The target was a carboxypeptidase-like regulatory domain-containing protein from Gemmatimonadota.

Target sequence: MRRRAAALAGAALLAGCGGEKAPGRIVGDAFLAQNIDQQVNLAGLPVHLLRTEETLDSTLAPLCPPRGPGGTPPPPEAWASGWHARKAVLRPLVLRSVATDEQARFAIDSVAPGQYLLWADTTLSGKRWTWLEPVRVRAGDTLRVNLTNDNPDENPLRCGPSAG

Starting minibinder sequence: PTLADLFAEWERRLSPRDRRKVRRHRQKMQIAAAMFHPRWSQAHGLPPGSTEPLSDPEFKRRLFEHLARVLARAQ

Predicted starting complex, target first:
């Protein structure tokens, strides 16, 4: 009666990671601190593993919305268009997606060694938060990458200084 | 002690000049403390929300060092 762990163990062994090198694993937590006593766990957050592209920044740069009449900040709809276009640029790069659990933890198993990006988006208290975090997976290693206030994508539409 | 208690103790130890700088950057400093706690916890095999570090003298020392570094870099 004690269990069914034997079936799980057997499946894990048979599923063995293909390829020449031992696969890696990415794990992490996703949360945002808003003040000293307020942390928000980002449960159910989709986290995407992307292949890298050297031209990604130059592909994203045209998405910065132009200033409005008289040099005013771009209107909300121009920002929304840029964000939709950004998603369209990133979506074809997605190799795999997971979601954070109820404790806001995620794991991406059996990742071939190499360089990737971790992509996630959310909105908290009316502010958009996005991550596009470079990661390097080594053979047989577990890499910890948290998605927090420490590592957001600070310029997601690659605006230059004059774009404001 | 709470993380807020430790932050207040750190702030009380500052010079008047540094205390004014903390007030100018209050949210940044509070977030720095709030982020240090779960990072420390994970580095020591604890859940991110564990209260165990809050009474650990080494946690307190490292937290204060971290807050001092963040304050020094603030514009």
């Amino acid at each position: 009666m004690r269990r069914r762990a034997a079936a799980l163990a057997g499946a894990a062994l048979l599923a063995g990671c293909g390829g020449e090198k031992a696969p890696g694993r990415i794990v992490g937590d996703a949360f945002l601190a808003q003040n000293i006593d307020q942390q928000v766990n980002l449960a159910g957050l989709p986290v995407h593993l992307l292949r890298t592209e050297e031209t990604l920044d130059s592909t994203l740069a045209p998405l910065c919305p132009p200033r409005g009449p008289g040099g005013t900040p771009p209107p909300p709809e121009a920002w929304a268009s840029g964000w939709h276009a950004r998603k369209a640029v990133l979506r074809p790069l997605v190799l795999r997606s997971v979601a954070t659990d109820e404790q806001a933890r995620f794991a991406i198993d059996s990742v071939a060694p190499g360089q990737y990006l971790l992509w996630a988006d959310t909105t908290l208290s009316g502010k958009r938060w996005t991550w596009l975090e470079p990661v390097r997976v080594r053979a047989g290693d577990t890499l910890r990458v948290n998605l927090t206030n420490d590592n957001p994508d600070e310029n997601p539409l690659r605006c230059g200084p004059s774009a404001g | 002690p709470t993380l807020a208690d430790l932050f207040a103790e750190w702030e009380r130890r500052l010079s008047p000049r540094d205390r004014r700088k903390v007030r100018r950057h209050r949210q940044k400093m509070q977030i720095a403390a709030a982020m240090f706690h779960p990072r420390w916890s994970q580095a020591h095999g604890l859940p991110p929300g564990s209260t165990e570090p809050l009474s650990d003298p080494e946690f307190k020392r490292r937290l204060f060092e971290h807050l001092a570094r963040v304050l020094a870099r603030a514009q």

All structures and binding outcomes described here came from computation rather than laboratory measurement.

## Design 1: Leu3 and Arg39

The binder replacements p.Leu3Glu and p.Arg39Phe gave a large predicted loss in binding relative to the starting sequence, which served as the template (the best design so far). Leu3, in helix 1, had packed against target Ile36, while Arg39, in helix 2, had formed a salt bridge with target Asp150. The variant could not be placed reliably on the target. Either burying a charge or losing the salt bridge might have been responsible.

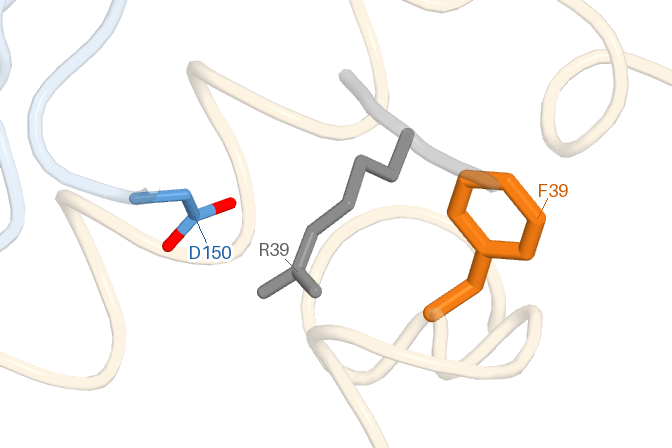
Binder p.Arg39Phe near target Asp150, overlaid on the template's pose, with the old side chain gray, the new one orange and target residues blue. In every panel, a dashed line is a polar contact in that particular model; the text follows the consensus of the predictions, so the two can differ.

## Design 2: Gln30 and Ile31

Combining p.Gln30Phe with p.Ile31Asn in helix 2 produced a large predicted loss. In the template, Gln30 lay against target Asn35 and Ile36, and Ile31 against target Asn149. No dependable pose emerged, so the added aromatic bulk and the lost hydrophobic surface remained equally plausible causes.

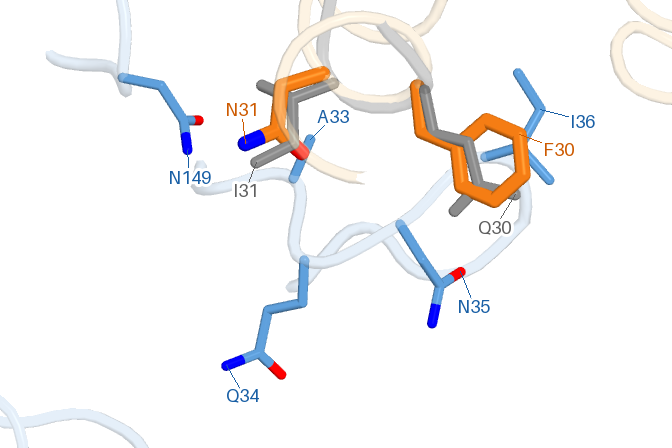
Binder p.Gln30Phe and p.Ile31Asn, overlaid on the template's pose, near target Ala33 through Ile36 and Asn149.

## Design 3: Ala33

On its own, p.Ala33Leu in the binder caused a large predicted loss. This helix 2 alanine had only grazed target Ile36. Leucine might have crowded a space suited to a methyl group, although the variant's placement was too uncertain to show a clash.

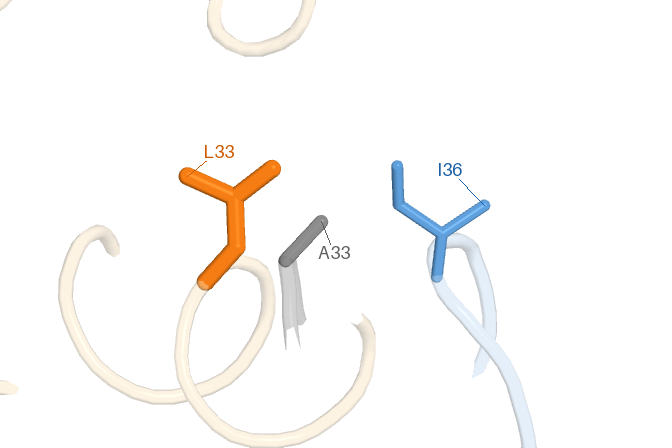
Binder p.Ala33Leu beside target Ile36.

## Design 4: Leu3 and Pro38

A predicted loss followed p.Leu3Lys and p.Pro38Gln. Both original binder residues had met hydrophobic target side chains: Leu3 touched Ile36, and Pro38, in helix 2, touched Phe31. Charged or polar groups may have suited these surfaces poorly, but no trustworthy pose was available to check this.

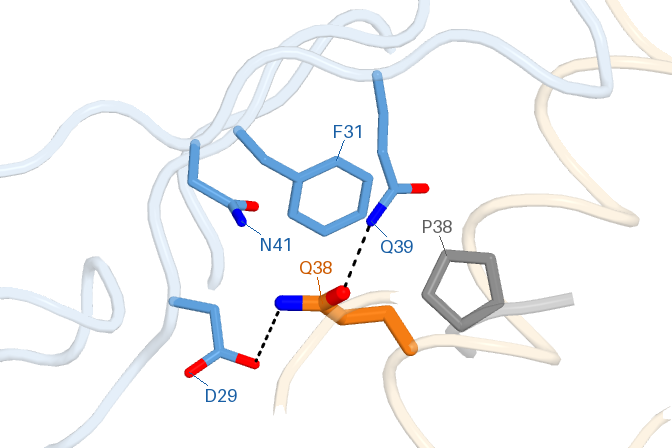
Binder p.Pro38Gln with target Asp29, Phe31, Gln39 and Asn41.

## Design 5: Gln27 and Ala33

The pair p.Gln27Leu and p.Ala33Ser led to a large predicted loss. These helix 2 residues had merely brushed the target, Gln27 at Gln34 and the alanine at Ile36. Such light contacts did not explain the outcome, and the variant's position was unresolved.

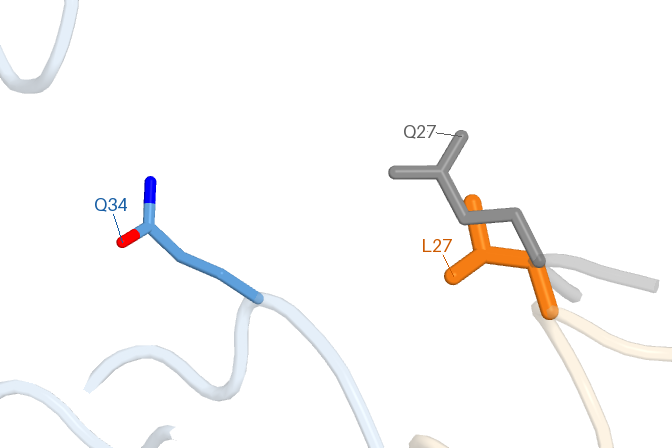
Binder p.Gln27Leu beside target Gln34.

## Design 6: Met35

With p.Met35Arg alone, the predicted loss was large. Met35 had reached from helix 2 to pack against target Phe31, Ala33, Thr148 and Asn149. The variant had no reliable pose. Methionine is flexible and nonpolar, and a charged group probably fitted this partly hydrophobic patch badly.

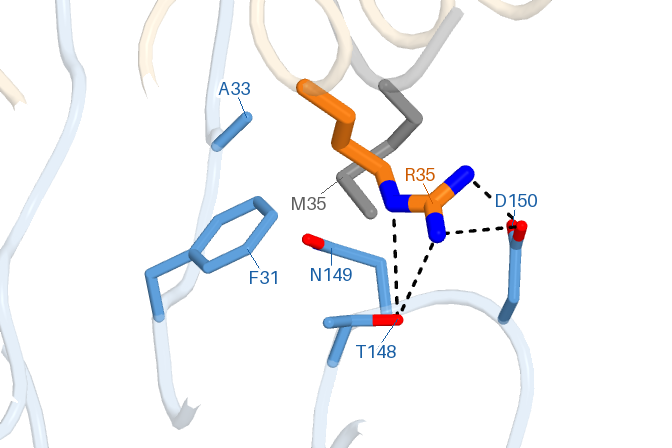
Binder p.Met35Arg with target Phe31, Ala33, Thr148, Asn149 and Asp150.

## Design 7: Phe7 and Arg39

Together, p.Phe7Tyr and p.Arg39His brought a predicted loss. Phe7, in helix 1, had packed against target Ile36, and tyrosine added a polar hydroxyl to its ring. Histidine, shorter than arginine and mostly uncharged, was unlikely to preserve the salt bridge to target Asp150. Either could have contributed, and the new contacts were uncertain.

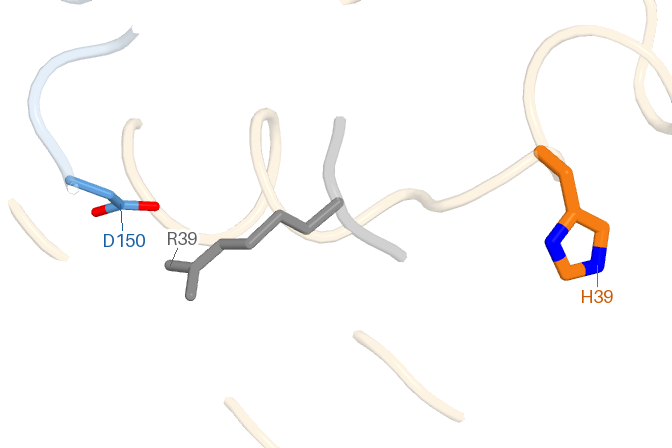
Binder p.Arg39His near target Asp150, overlaid on the template's pose.

## Design 8: Phe7 and Gln42

A large predicted loss accompanied p.Phe7Ser and p.Gln42Tyr. Serine removed the ring that had covered target Ile36. Tyrosine displaced a helix 2 glutamine that had hydrogen-bonded to target Asp29 and Asn146 and rested against target Arg144. Both sets of contacts may have suffered, though the binder could not be positioned with confidence.

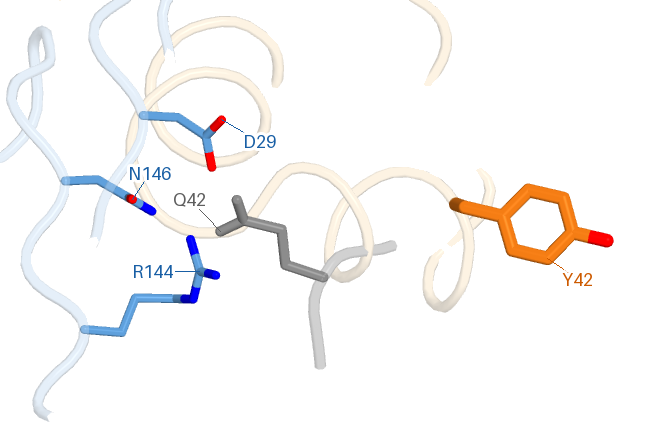
Binder p.Gln42Tyr, overlaid on the template's pose, near target Asp29, Arg144 and Asn146.

## Design 9: Ala33 and Gln42

The binder replacements p.Ala33Val and p.Gln42Ile resulted in a predicted loss. Valine added bulk near target Ile36, and the isoleucine side chain could not reproduce glutamine's hydrogen bonds to target Asp29 and Asn146. Both are also β-branched and favor helices less than the originals. With the pose in doubt, these explanations stayed tentative.

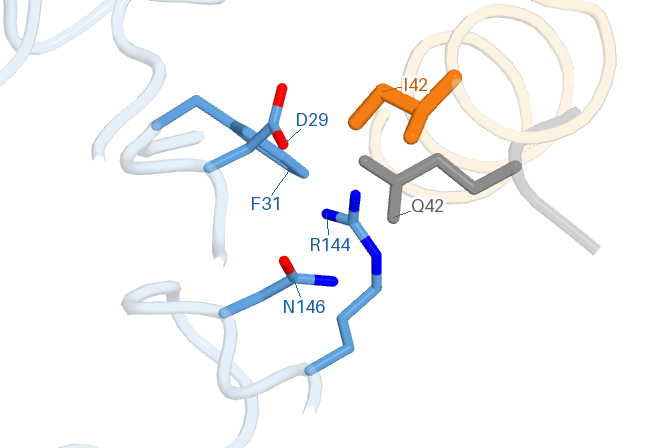
Binder p.Gln42Ile with target Asp29, Phe31, Arg144 and Asn146.

## Design 10: Ala4 and Gln30

Introducing p.Ala4Val and p.Gln30Arg gave a large predicted loss. Ala4, in helix 1, and Gln30 had both touched target Ile36, with Gln30 also meeting target Asn35. Branching at one position or a long, charged chain at the other might have disturbed the fit, but no credible pose was found.

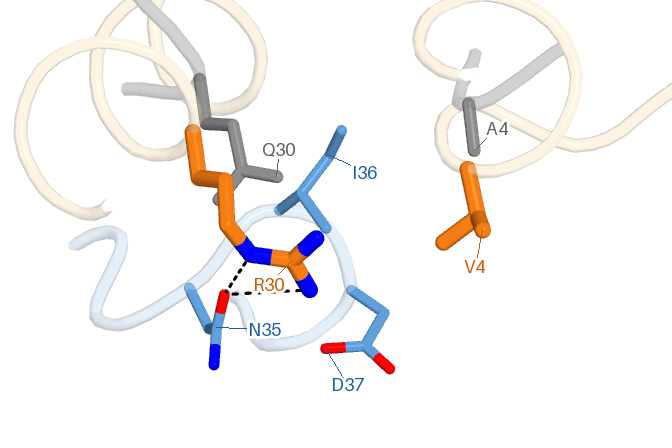
Binder p.Ala4Val and p.Gln30Arg with target Asn35, Ile36 and Asp37.

## Design 11: Pro38

The single replacement p.Pro38Phe yielded a large predicted gain. Whereas proline had packed against target Phe31 alone, phenylalanine also reached target Asp29 and Thr148. Its broad ring probably covered this strand surface better, and removing proline may have eased the helix.

Elsewhere, binder Gln30 gained a hydrogen bond to the backbone of target Ile36, binder Ala34 met target Gln39, and binder Pro48 met target Asn41. Binder Ala4 drew back from target Ile36. This design became the template.

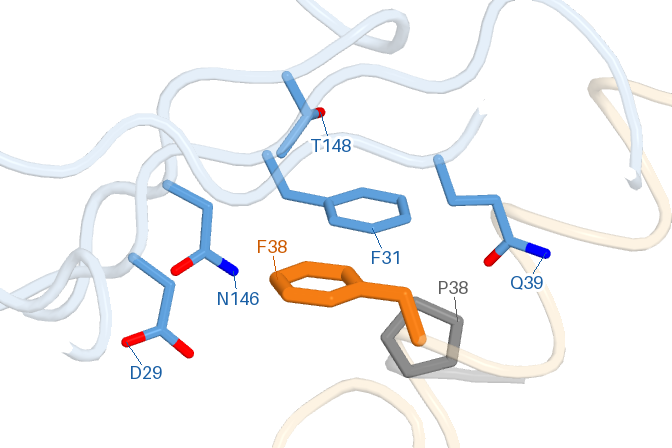
Binder p.Pro38Phe with target Asp29, Phe31, Gln39, Asn146 and Thr148.

## Design 12: Met35 and Gln42

Against the new template, p.Met35Asp with p.Gln42Tyr showed a large predicted loss. Met35 had packed against target Phe31, Thr148 and Asn149, and Gln42 had hydrogen-bonded to target Asp29 and Asn146. Aspartate could have been repelled by nearby target Asp150, and tyrosine could have disrupted those bonds. The pose was too doubtful to tell.

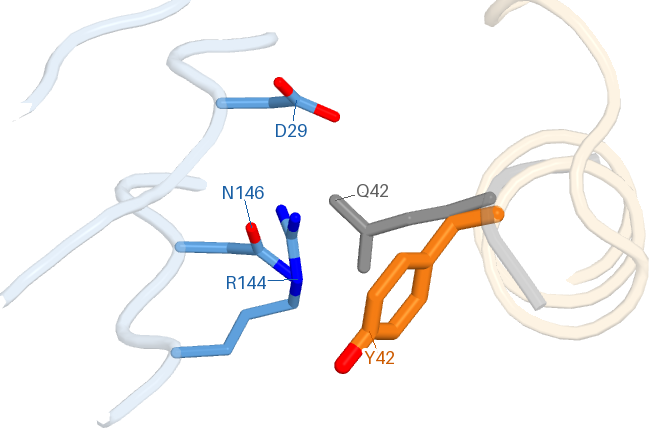
Binder p.Gln42Tyr near target Asp29, Arg144 and Asn146, overlaid on the template's pose.

## Design 13: Ala4 and Pro48

Pairing p.Ala4Leu with p.Pro48Arg produced a large predicted gain. Leucine packed against target Ile36, which alanine had scarcely reached in the template. In a binder loop, Pro48 had rested on target Asn41; arginine hydrogen-bonded to that residue and also lay against target Phe31. Longer reach plausibly helped at both sites, but neither replacement was tested alone.

Binder Ile31 also gained contact with target Ala33, while binder Ala34 left target Gln39 and binder Phe38 left target Thr148. Both replacements were carried into the new template, alongside Phe38.

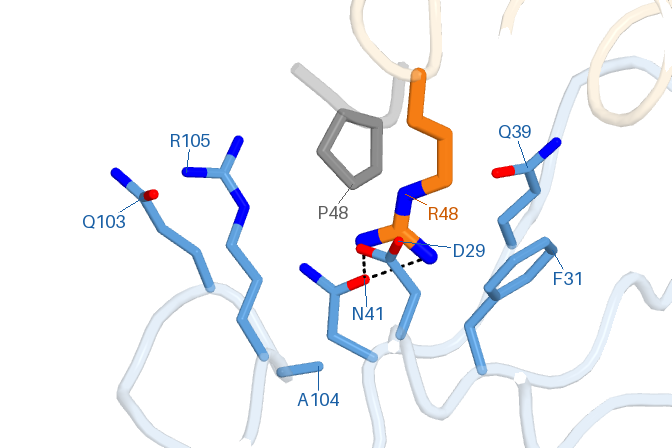
Binder p.Pro48Arg among target residues including Phe31, Gln39, Asn41 and Gln103.

## Design 14: Leu3 and Leu4

The helix 1 replacements p.Leu3Val and p.Leu4Tyr incurred a large predicted loss. Both new side chains still packed against target Ile36, as the leucines had, so the contacts offered no clear explanation. Shorter valine or bulkier tyrosine may simply have fitted less well.

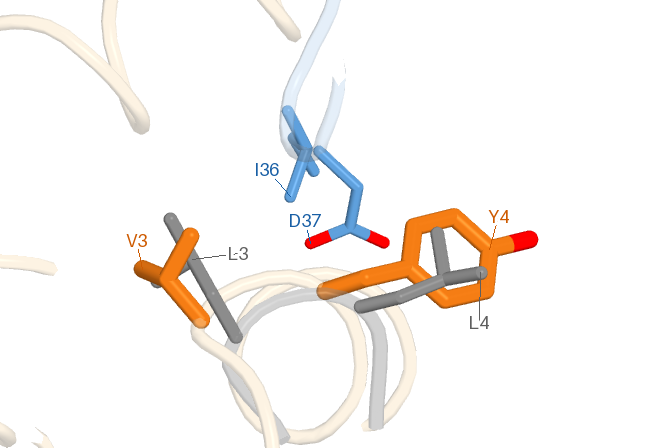
Binder p.Leu3Val and p.Leu4Tyr with target Ile36 and Asp37.

## Design 15: Ile31

A large predicted loss came from p.Ile31Pro. Isoleucine had packed against target Ala33, Gln34 and Asn149, whereas proline met target Asn35 instead. Binder Gln27 lost the hydrogen bond it made in the template to the backbone of target Gln34, and binder Ala34 gained contact with target Ile36. Lacking a backbone NH, proline may have distorted helix 2 as well as giving up packing.

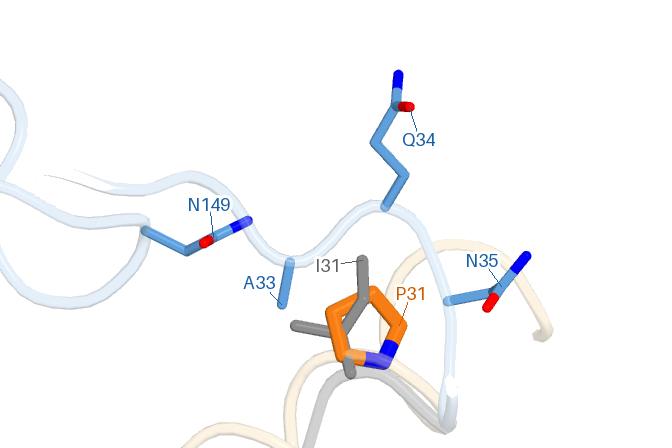
Binder p.Ile31Pro with target Ala33, Gln34, Asn35 and Asn149.

## Design 16: Phe38

For p.Phe38Asn, the outcome was a predicted loss. In the template, phenylalanine packed against target Phe31 and Asn146. Asparagine kept the Phe31 contact and hydrogen-bonded to target Gln39, while binder Met35 gained contact with target Ala33. These additions apparently did not compensate for the missing ring.

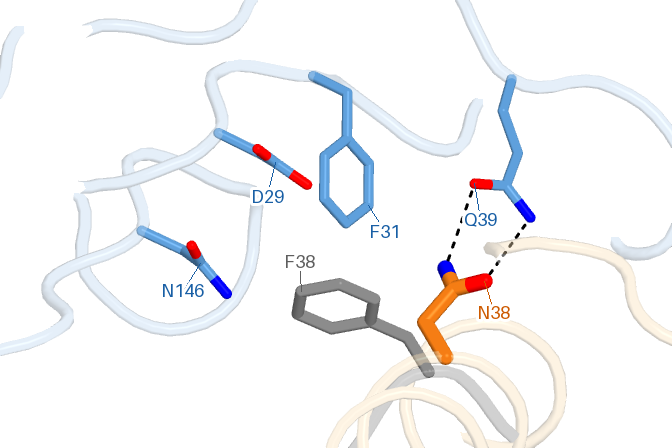
Binder p.Phe38Asn with target Asp29, Phe31, Gln39 and Asn146.

## Design 17: Leu3 and Gln27

The combination of p.Leu3Phe and p.Gln27Asn registered a predicted loss. Phenylalanine retained leucine's contact with target Ile36. Asparagine, a methylene shorter than glutamine, lost the hydrogen bond to the backbone of target Gln34 and only skimmed that residue and target Asn35. Binder Arg48 gained a hydrogen bond to the backbone of target Gln103. The shorter amide was a plausible cause, though not an isolated one.

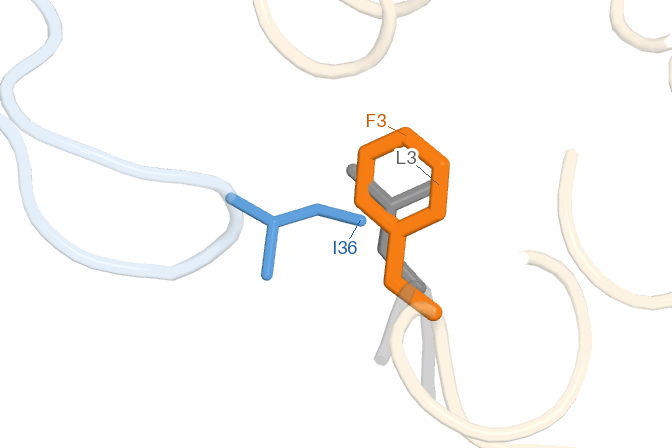
Binder p.Leu3Phe beside target Ile36.

## Design 18: Gln27 and Phe38

With p.Gln27Trp and p.Phe38His came a large predicted loss. Tryptophan packed against target Gln34 and Asn35 in place of glutamine's hydrogen bond. Histidine stayed against target Phe31 and exchanged packing on target Asn146 for a hydrogen bond to it.

Binder Gln30 lost its contact with target Asn35 and its bond to the backbone of target Ile36. Binder Ile31, Ala34 and Arg48 newly touched target Asn35, Ile36 and Gln39, respectively. The added packing seemingly failed to offset the lost bonds to the backbone, the more polar ring at binder position 38, or both.

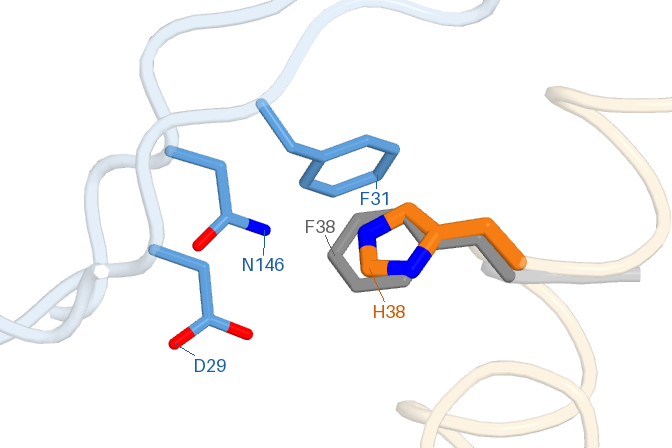
Binder p.Phe38His with target Asp29, Phe31 and Asn146.

## What the predictions favored

Design 13 was the best overall. It carried p.Ala4Leu, p.Pro38Phe and p.Pro48Arg, and showed a large predicted gain over the start with a confidently modelled interface.

Final sequence: PTLLDLFAEWERRLSPRDRRKVRRHRQKMQIAAAMFHFRWSQAHGLPRGSTEPLSDPEFKRRLFEHLARVLARAQ

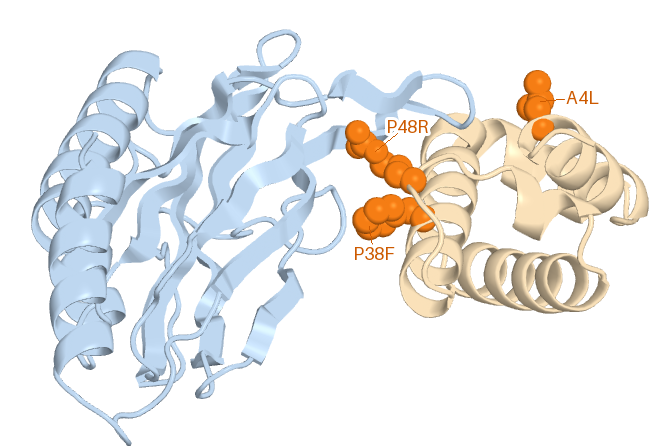
The final complex, with the target pale blue, the binder pale orange and the side chains changed from the start as orange spheres.

The predictions favored hydrophobic cover for target Ile36 and Phe31. Binder Leu3, Leu4, Phe7 and a small Ala33 surrounded Ile36. Against Phe31 lay the binder's flexible Met35, its aromatic Phe38, which was the only individually demonstrated predicted gain, and its long Arg48. Binder Ile31 supplied nonpolar packing against target Ala33, Gln34 and Asn149.

Around that core, the models favored polar side chains with sufficient reach. Binder Gln27 and Gln30 hydrogen-bonded to the target backbone at Gln34 and Ile36, respectively. Binder Arg39 paired with target Asp150, binder Gln42 bonded to target Asn146, and binder Arg48 bonded to target Asn41.

The clearest choices to avoid in the binder, each a predicted loss on its own, were proline at 31, leucine at 33, arginine at 35 and asparagine at 38. The predictions also disfavored charge at binder position 3 and replacing Phe7, Gln27, Gln30, Arg39 or Gln42, although that evidence came only from paired replacements.